Researcher: How does a binder cover a mostly helical surface where arginines, glutamates and glutamines lie among nonpolar side chains, when burying a polar group without a partner costs energy? That is the problem on this helix-turn-helix transcriptional regulator from an unclassified Pseudoclavibacter. The binder is a nanobody, and both chains are numbered sequentially.

Target sequence: MGRPLKTMGMLGGRVATLREQRGLTQHQLAAKAHVSRSWLAQLELGKPAANVRLVMAVLDALDAHLEVNDD

Starting nanobody: QVQLVESGGGLVQAGGSLRLSCAASGATEDISAVTWFRQAPGKEREFVAAVDFLDGFLTYLPSVKGRFTISRDNAKNTVYLQMSSLKPEDTAVYYCGGRSRYYYSTDDGYRYWGQGTQVTVSS

The predicted pose of the binder on its target:
């Protein structure tokens, strides 16, 4: 069970860290997820609004996913 | 505007321990995460461990998980890498990198880098 991601700042930081753990540049991840590098950079900084479909595409490119837990 | 300085490297026998320090100075509020990387001669830089300053989340390279512990002393603006059960394959120059909370990197998201500290593990 992963740590809860309660804010866009947490999500953005997690994306940045997973990307670096996998040895990817922002350009490479953005290309794999079909988003612009600028959009990905803003996501990684935790900007307050992000298209959820694009967030899911980024996580999928990292071989990661979201879980919903109610506990 | 931010300076990172690594220290604590050295020569140690296999099975031994070292604690590396990454001391930050300057406008340290700009840093949102610190990551330890390592690079052995002839190899690419490798992610080792990271701490996210927002929520304290810790991430480790699988091969070091359980042997290395990253931690942060916010009062000293210092991030540590406690390395235990060291193996010859851990031999590398270890770098700390700082991710900015405000600035985009062109490629890797890290704006600040230390100079590196050598860790050598003899068999």
């Amino acid at each position: 069970m992963g740590r809860p991601l309660k804010t866009m700042g947490m999500l953005g930081g997690r994306v940045a860290t997973l990307r670096e753990q996998r040895g990817l540049t922002q350009h490479q991840l953005a290309a794999k997820a079909h988003v612009s590098r600028s959009w990905l950079a803003q996501l990684e900084l935790g900007k307050p609004a992000a298209n959820v479909r694009l967030v899911m595409a980024v996580l999928d490119a990292l071989d990661a996913h979201l879980e919903v837990n109610d506990d | 505007q931010v300076q990172l300085v690594e220290s604590g490297g050295g020569l140690v026998q296999a099975g031994g321990s070292l604690r590396l320090s990454c001391a930050a100075s300057g406008a340290t509020e700009d840093i949102s995460a610190v990551t330890w990387f390592r690079q052995a001669p002839g190899k690419e830089r490798e992610f080792v461990a990271a701490v996210d300053f927002l929520d304290g989340f810790l991430t480790y390279l699988p091969s070091v998980k359980g042997r290395f512990t990253i931690s942060r002393d916010n009062a000293k603006n210092t991030v540590y890498l406690q390395m235990s059960s060291l193996k010859p394959e851990d031999t590398a120059v270890y770098y700390c990198g700082g991710r900015s909370r405000y600035y985009y990197s062109t490629d890797d998201g890290y704006r600040y880098w230390g100079q590196g500290t050598q860790v050598t593990v003899s068999s």

Modeller: Every structure and change in binding here is computed, not measured. At the start, the binder's CDR2 lies against target R3, G9, M10 and R14, its framework covers T17, E20 and Q21, and its CDR3 stretches from G13 to L45. Each step is compared with the baseline, the best design so far.

Researcher: How does L54M/D55W change affinity for the target?

Modeller: It probably lowers it. Binder L54 rests on target G9 and M10, while D55 touches M10 and makes a backbone hydrogen bond to R3. The variant has no reliable placement, so crowding by tryptophan is only a guess.

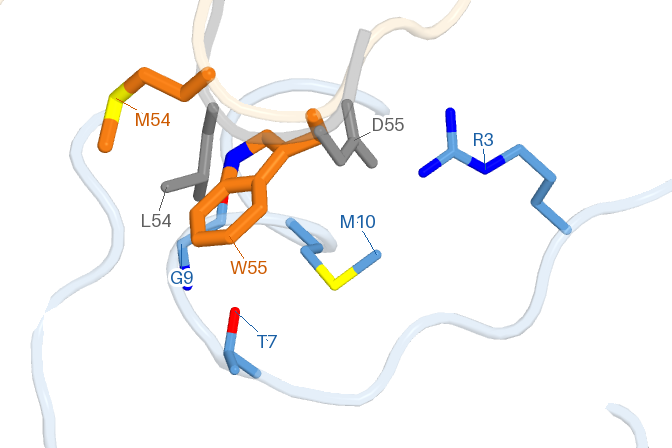
L54M/D55W near target R3, G9 and M10, with old side chains gray, new ones orange and target residues blue. Throughout, dashed lines are the polar contacts of just the one model drawn; the text follows the consensus of the predictions, so the two can differ.

Researcher: Does D52K/D55I/T59V/S105D strengthen the binder's hold?

Modeller: No, predicted binding gets much weaker, and the model cannot settle on a complex. In the baseline, binder T59 lies on target T17 and S105 makes a backbone hydrogen bond to R37. Removing two acids and adding a lysine near target R14 may cause repulsion, but the substitutions cannot be separated.

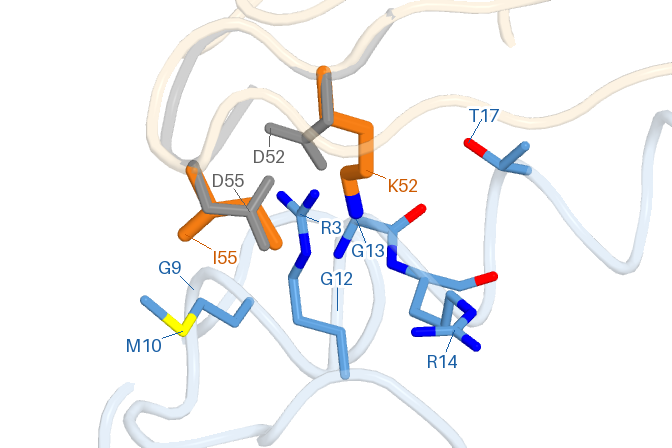
D52K and D55I laid onto the baseline pose, near target R3, M10 and R14.

Researcher: Is G56L/F57S/Y102F/D107S favourable or unfavourable?

Modeller: Unfavourable, by prediction. Binder L56 gains contact with target R3, but serine cannot replace the F57 ring lying against R3 and R14. Binder position 107 loses target T25 and its backbone pairing with Q26, and position 102 loses a marginal touch on L45. The losses seem to outweigh the gains.

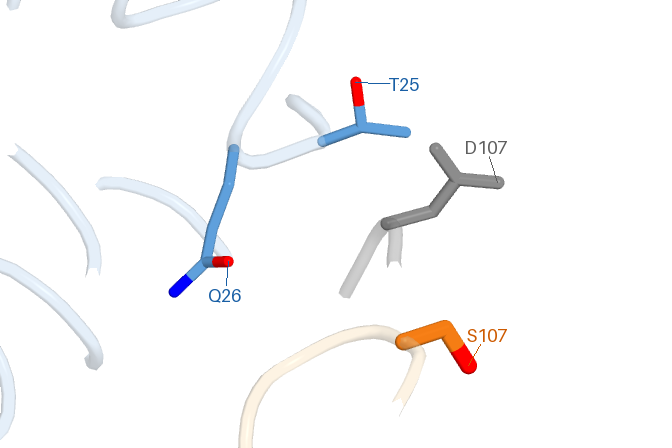
D107S beside target T25 and Q26.

Researcher: How would you characterise R101G?

Modeller: Neutral: modelled binding is about the same, so the baseline stays. Either residue only grazes target L45, which suggests the arginine contributes little. Binder D52 picks up a salt bridge to target R14 and a hydrogen bond to T17, without evident benefit.

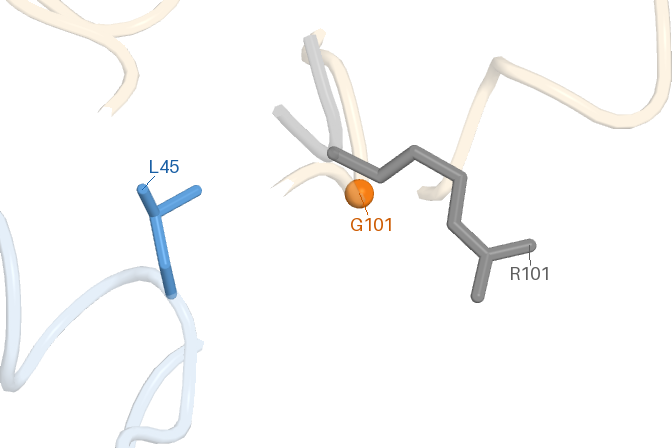
R101G near target L45.

Researcher: What does G56K/F57I/D107S/D108P do to affinity?

Modeller: It probably lowers it, and no dependable pose emerges. Binder F57 and D107 are again replaced, and proline restricts the backbone where D108 hydrogen-bonds to target R19. Lysine also puts positive charge near target R3. Any of these could contribute.

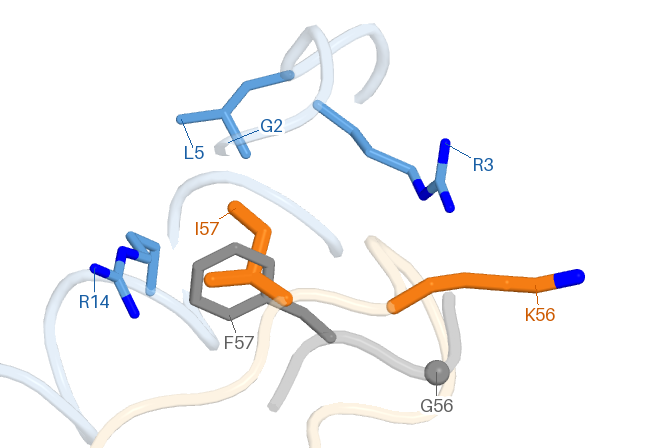
G56K and F57I near target R3, L5 and R14.

Researcher: Does L54H/D55L/R99K/S105H tighten binding?

Modeller: No, it is predicted to be far weaker, with the placement uncertain. Binder R99 lies on target A16 and hydrogen-bonds to the G13 backbone. Lysine keeps the charge but lacks arginine's broad hydrogen-bonding head. The other substitutions alter residues touching target M10, R3 and R37, so the cause is unresolved.

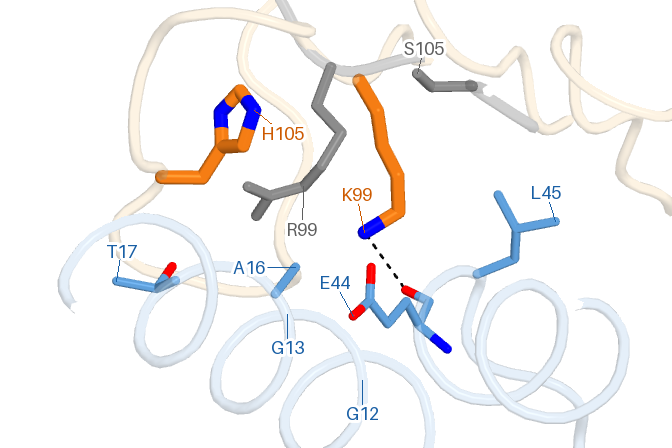
R99K and S105H with target G13, A16, T17 and L45.

Researcher: Is D55Y/Y104R/S105L/D107G favourable?

Modeller: It is strongly unfavourable in the prediction, which finds no trustworthy arrangement. Binder Y104 covers target A41, Q42 and L45, a partly nonpolar patch that may suit arginine poorly. Losing two aspartates also makes the binder more positive against an arginine-rich site.

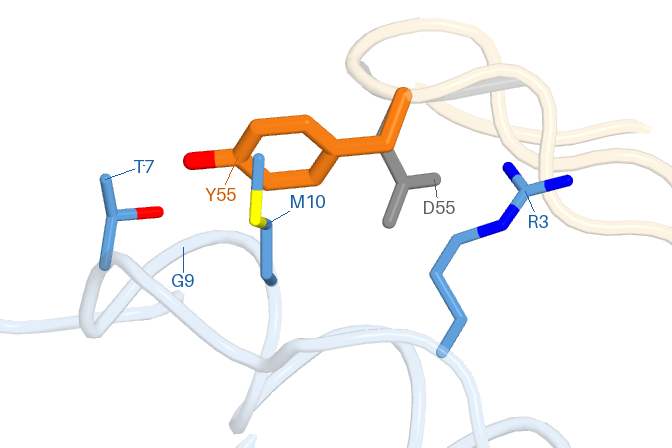
D55Y laid onto the baseline pose, near target R3, G9 and M10.

Researcher: Characterise the effect of G109S.

Modeller: Favourable: predicted binding improves, and this becomes the baseline. Binder G109 skims target R19 and Q26, while the serine has no lasting contact, and D107 loses its backbone pairing with Q26. Binder D52 gains bonds to target R14 and T17, but it did so with R101G too. The contacts leave the improvement unexplained.

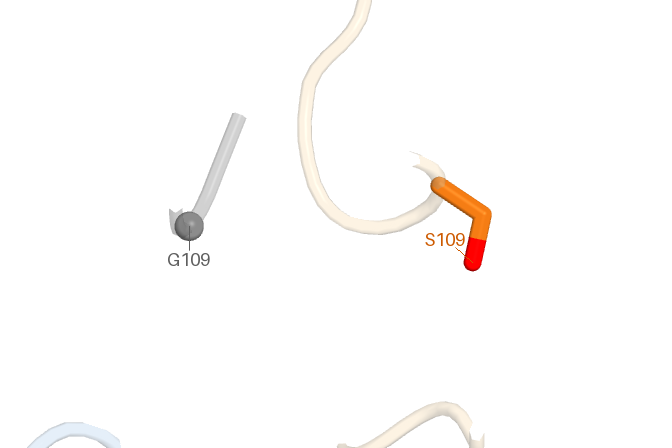
G109S, with the old binder laid onto the new pose and no target residue close enough to draw.

Researcher: How does L54G/S109G affect affinity?

Modeller: It probably lowers it. Glycine at binder position 54 gives up target G9 and scarcely reaches M10, so nonpolar contact is lost. The previous gain is also reversed, and either substitution could be responsible.

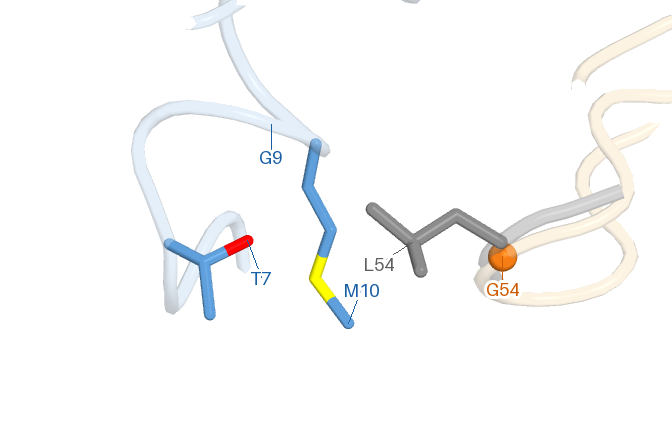
L54G beside target G9 and M10.

Researcher: Does D55R/Y110Q strengthen the hold?

Modeller: No, computed binding gets much weaker, with no convincing pose. In this baseline, binder D55 forms a salt bridge with target R14, while Y110 has no stable contact. Turning an attraction into a repulsion is the likelier cause.

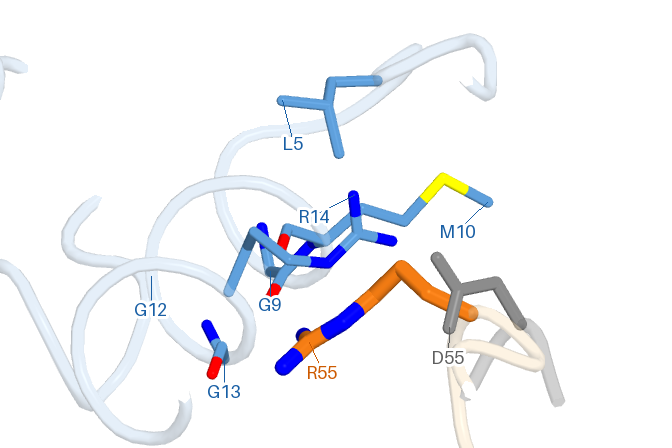
D55R laid onto the baseline pose, near target M10 and R14.

Researcher: Would D52W/Y102L be favourable or unfavourable?

Modeller: Very unfavourable, the model predicts, and the binder's position is unresolved. Tryptophan is bulky and cannot replace the D52 carboxylate that binds target R14 and T17. Binder Y102 only brushes target L45, so I suspect position 52.

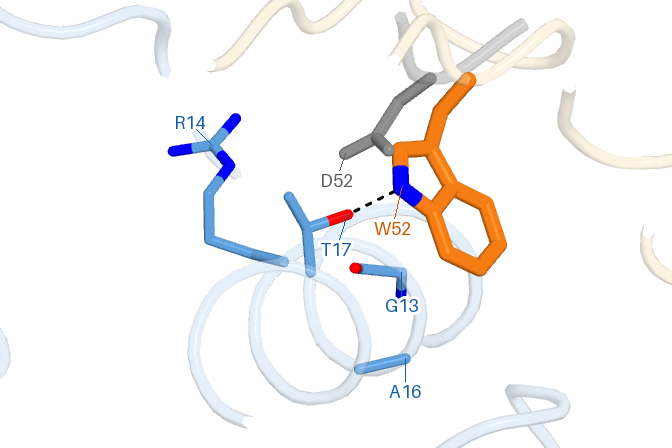
D52W with target G13, R14 and T17.

Researcher: What is the effect of F57V/R99H/S100T/Y102E?

Modeller: Predicted binding suffers badly, and no pose is credible. Binder R99 now also bonds to target T17 and E20, a span that the shorter, mostly neutral histidine is unlikely to match. The F57 ring goes too, and positions 100 and 102 change near target L45, so no single cause stands out.

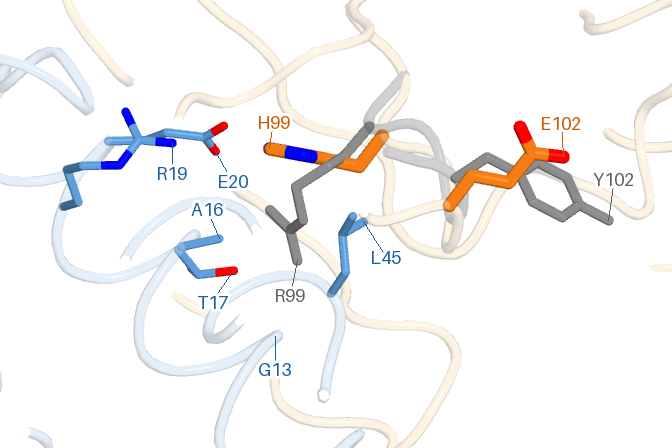
R99H and Y102E laid onto the baseline pose, with target G13, T17, E20 and L45.

Researcher: How does Y104S/S105G change affinity?

Modeller: It probably raises it, and the pair is carried forward. Binder Y104 has no persistent contact in the outgoing baseline, whereas S104 hydrogen-bonds to target Q26 and touches L45, which binder Y103 releases. Position 105 stays only loosely near target R37. Smaller residues may let the loop settle closer.

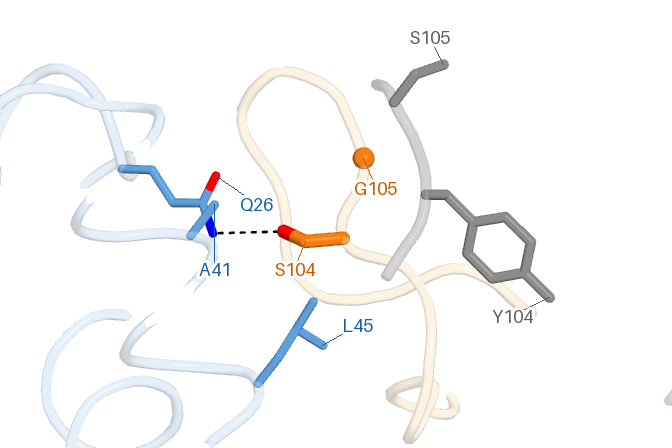
Y104S/S105G near target Q26, A41 and L45, with the old binder laid onto the new pose.

Researcher: Does D52E/G105S/Y110L/R111Y strengthen binding?

Modeller: Yes, in the prediction, and it becomes the baseline. Binder E52, one carbon longer, keeps the bonds to target R14 and T17, adds a hydrogen bond to the R14 backbone, and lies against G13 and R14. Binder L110 lets go of target E20, but the previously idle position 111 now covers it and hydrogen-bonds to it. Binder Y103, S104 and S105 all hydrogen-bond to target R37, with S104 leaving Q26 and L45. This step alone cannot divide the credit.

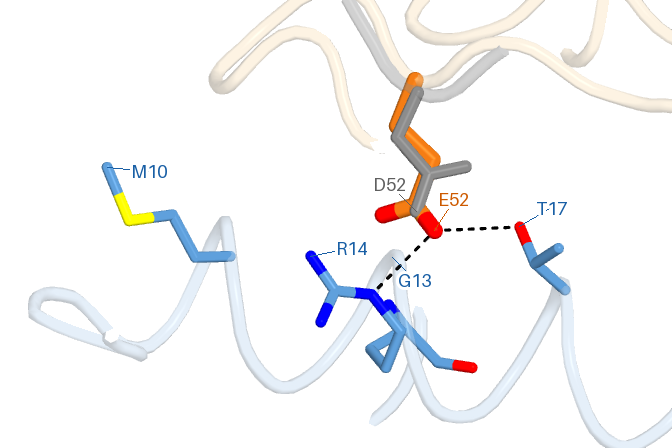
D52E with target G13, R14 and T17.

Researcher: Is E52Q favourable or unfavourable?

Modeller: It is predicted to be unfavourable. Glutamine has nearly the same shape and keeps the hydrogen bonds to target T17 and the R14 backbone, but loses the salt bridge and packing with R14. This single substitution suggests that the negative charge matters.

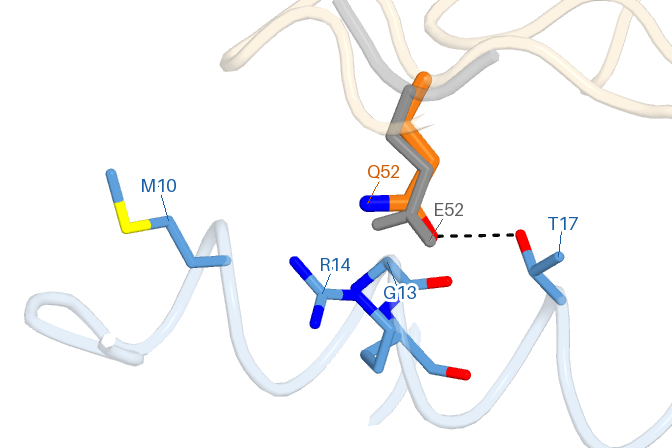
E52Q with target G13, R14 and T17.

Researcher: Characterise S105G/S109G.

Modeller: Neutral: modelled binding barely changes, and both serines stay. Binder position 105 loses its backbone hydrogen bond to target R37, and position 109 loses the bond it now makes to R19. Those bonds seem dispensable here, perhaps because neighbouring residues hold the same arginines.

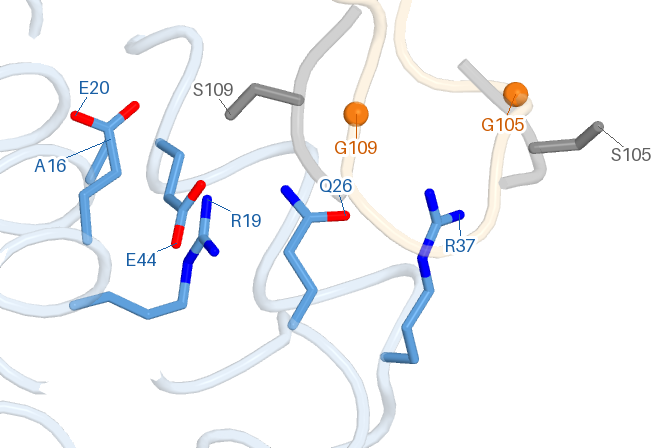
S105G/S109G with target R19, Q26 and R37.

Researcher: What does D55V do to affinity?

Modeller: It probably lowers it. Valine keeps the backbone hydrogen bond to target R3 and the contact with M10, and adds packing on R3, but cannot form the salt bridge to R14. The extra contact apparently fails to compensate, consistent with every variant lacking D55 faring worse.

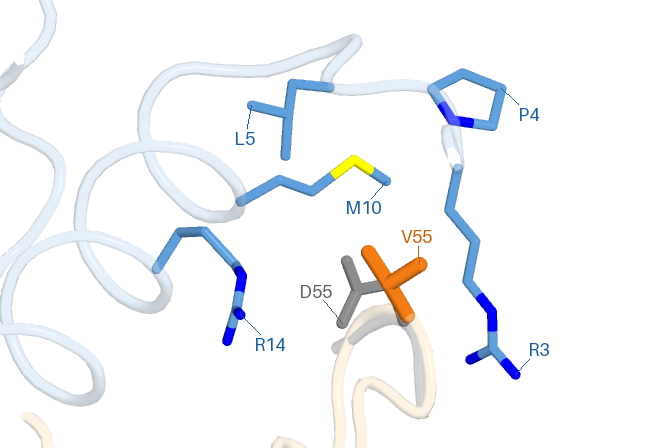
D55V near target R3, M10 and R14.

Researcher: Does A33S/E52D improve the hold?

Modeller: No, predicted binding gets weaker. Binder position 33, in CDR1, has no steady contact either way. D52 keeps the salt bridge to target R14 and the bond to T17, but loses the packing on G13 and R14 and the bond to the R14 backbone. Reach probably matters alongside charge, although A33S is not tested alone.

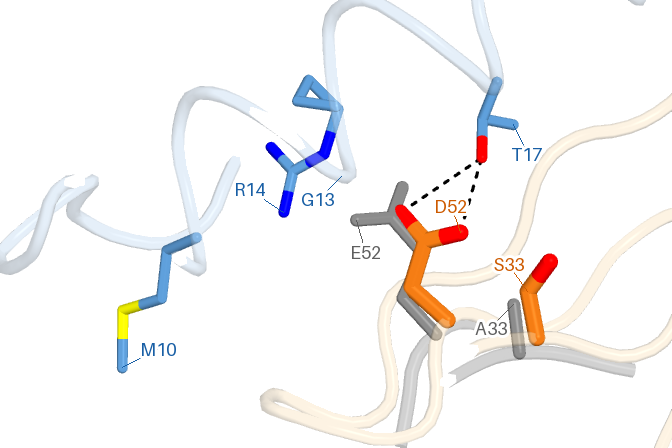
A33S/E52D with target G13, R14 and T17.

Researcher: Which design is best overall?

Modeller: The one carrying D52E/Y104S/G109S/Y110L/R111Y. It is predicted to bind far better than the start, with a confidently modelled interface.

Final nanobody: QVQLVESGGGLVQAGGSLRLSCAASGATEDISAVTWFRQAPGKEREFVAAVEFLDGFLTYLPSVKGRFTISRDNAKNTVYLQMSSLKPEDTAVYYCGGRSRYYSSTDDSLYYWGQGTQVTVSS

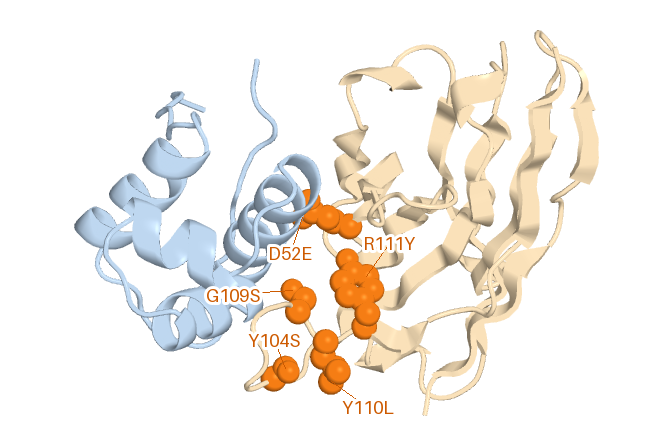
The whole final complex, with the target pale blue, the binder pale orange and side chains that differ from the start as orange spheres.

Researcher: What does this target want from a binder?

Modeller: The predictions most clearly favour two acids facing target R14: glutamate at binder position 52, for charge and reach, and aspartate at 55. Beside them, the best design keeps nonpolar L54 on target G9 and M10 and aromatic F57 on R3 and R14, while binder F47, T59 and Y60 cover the stretch from T17 to Q21.

In CDR3, the favoured arrangement has R99 and Y111 meeting target E20, D107 at T25 and Q26, and D108 pairing with R19. Binder Y103 and the backbone of small residues at 104 to 106 engage target R37. These preferences are less certain, because the positions changed only in groups or not at all. Binder positions 101, 105 and 109 can tolerate glycine, depending on the baseline.

The predictions argue against neutral, bulky or positive replacements for the two CDR2 acids, against shortening E52, and against combinations that remove L54, F57 or R99.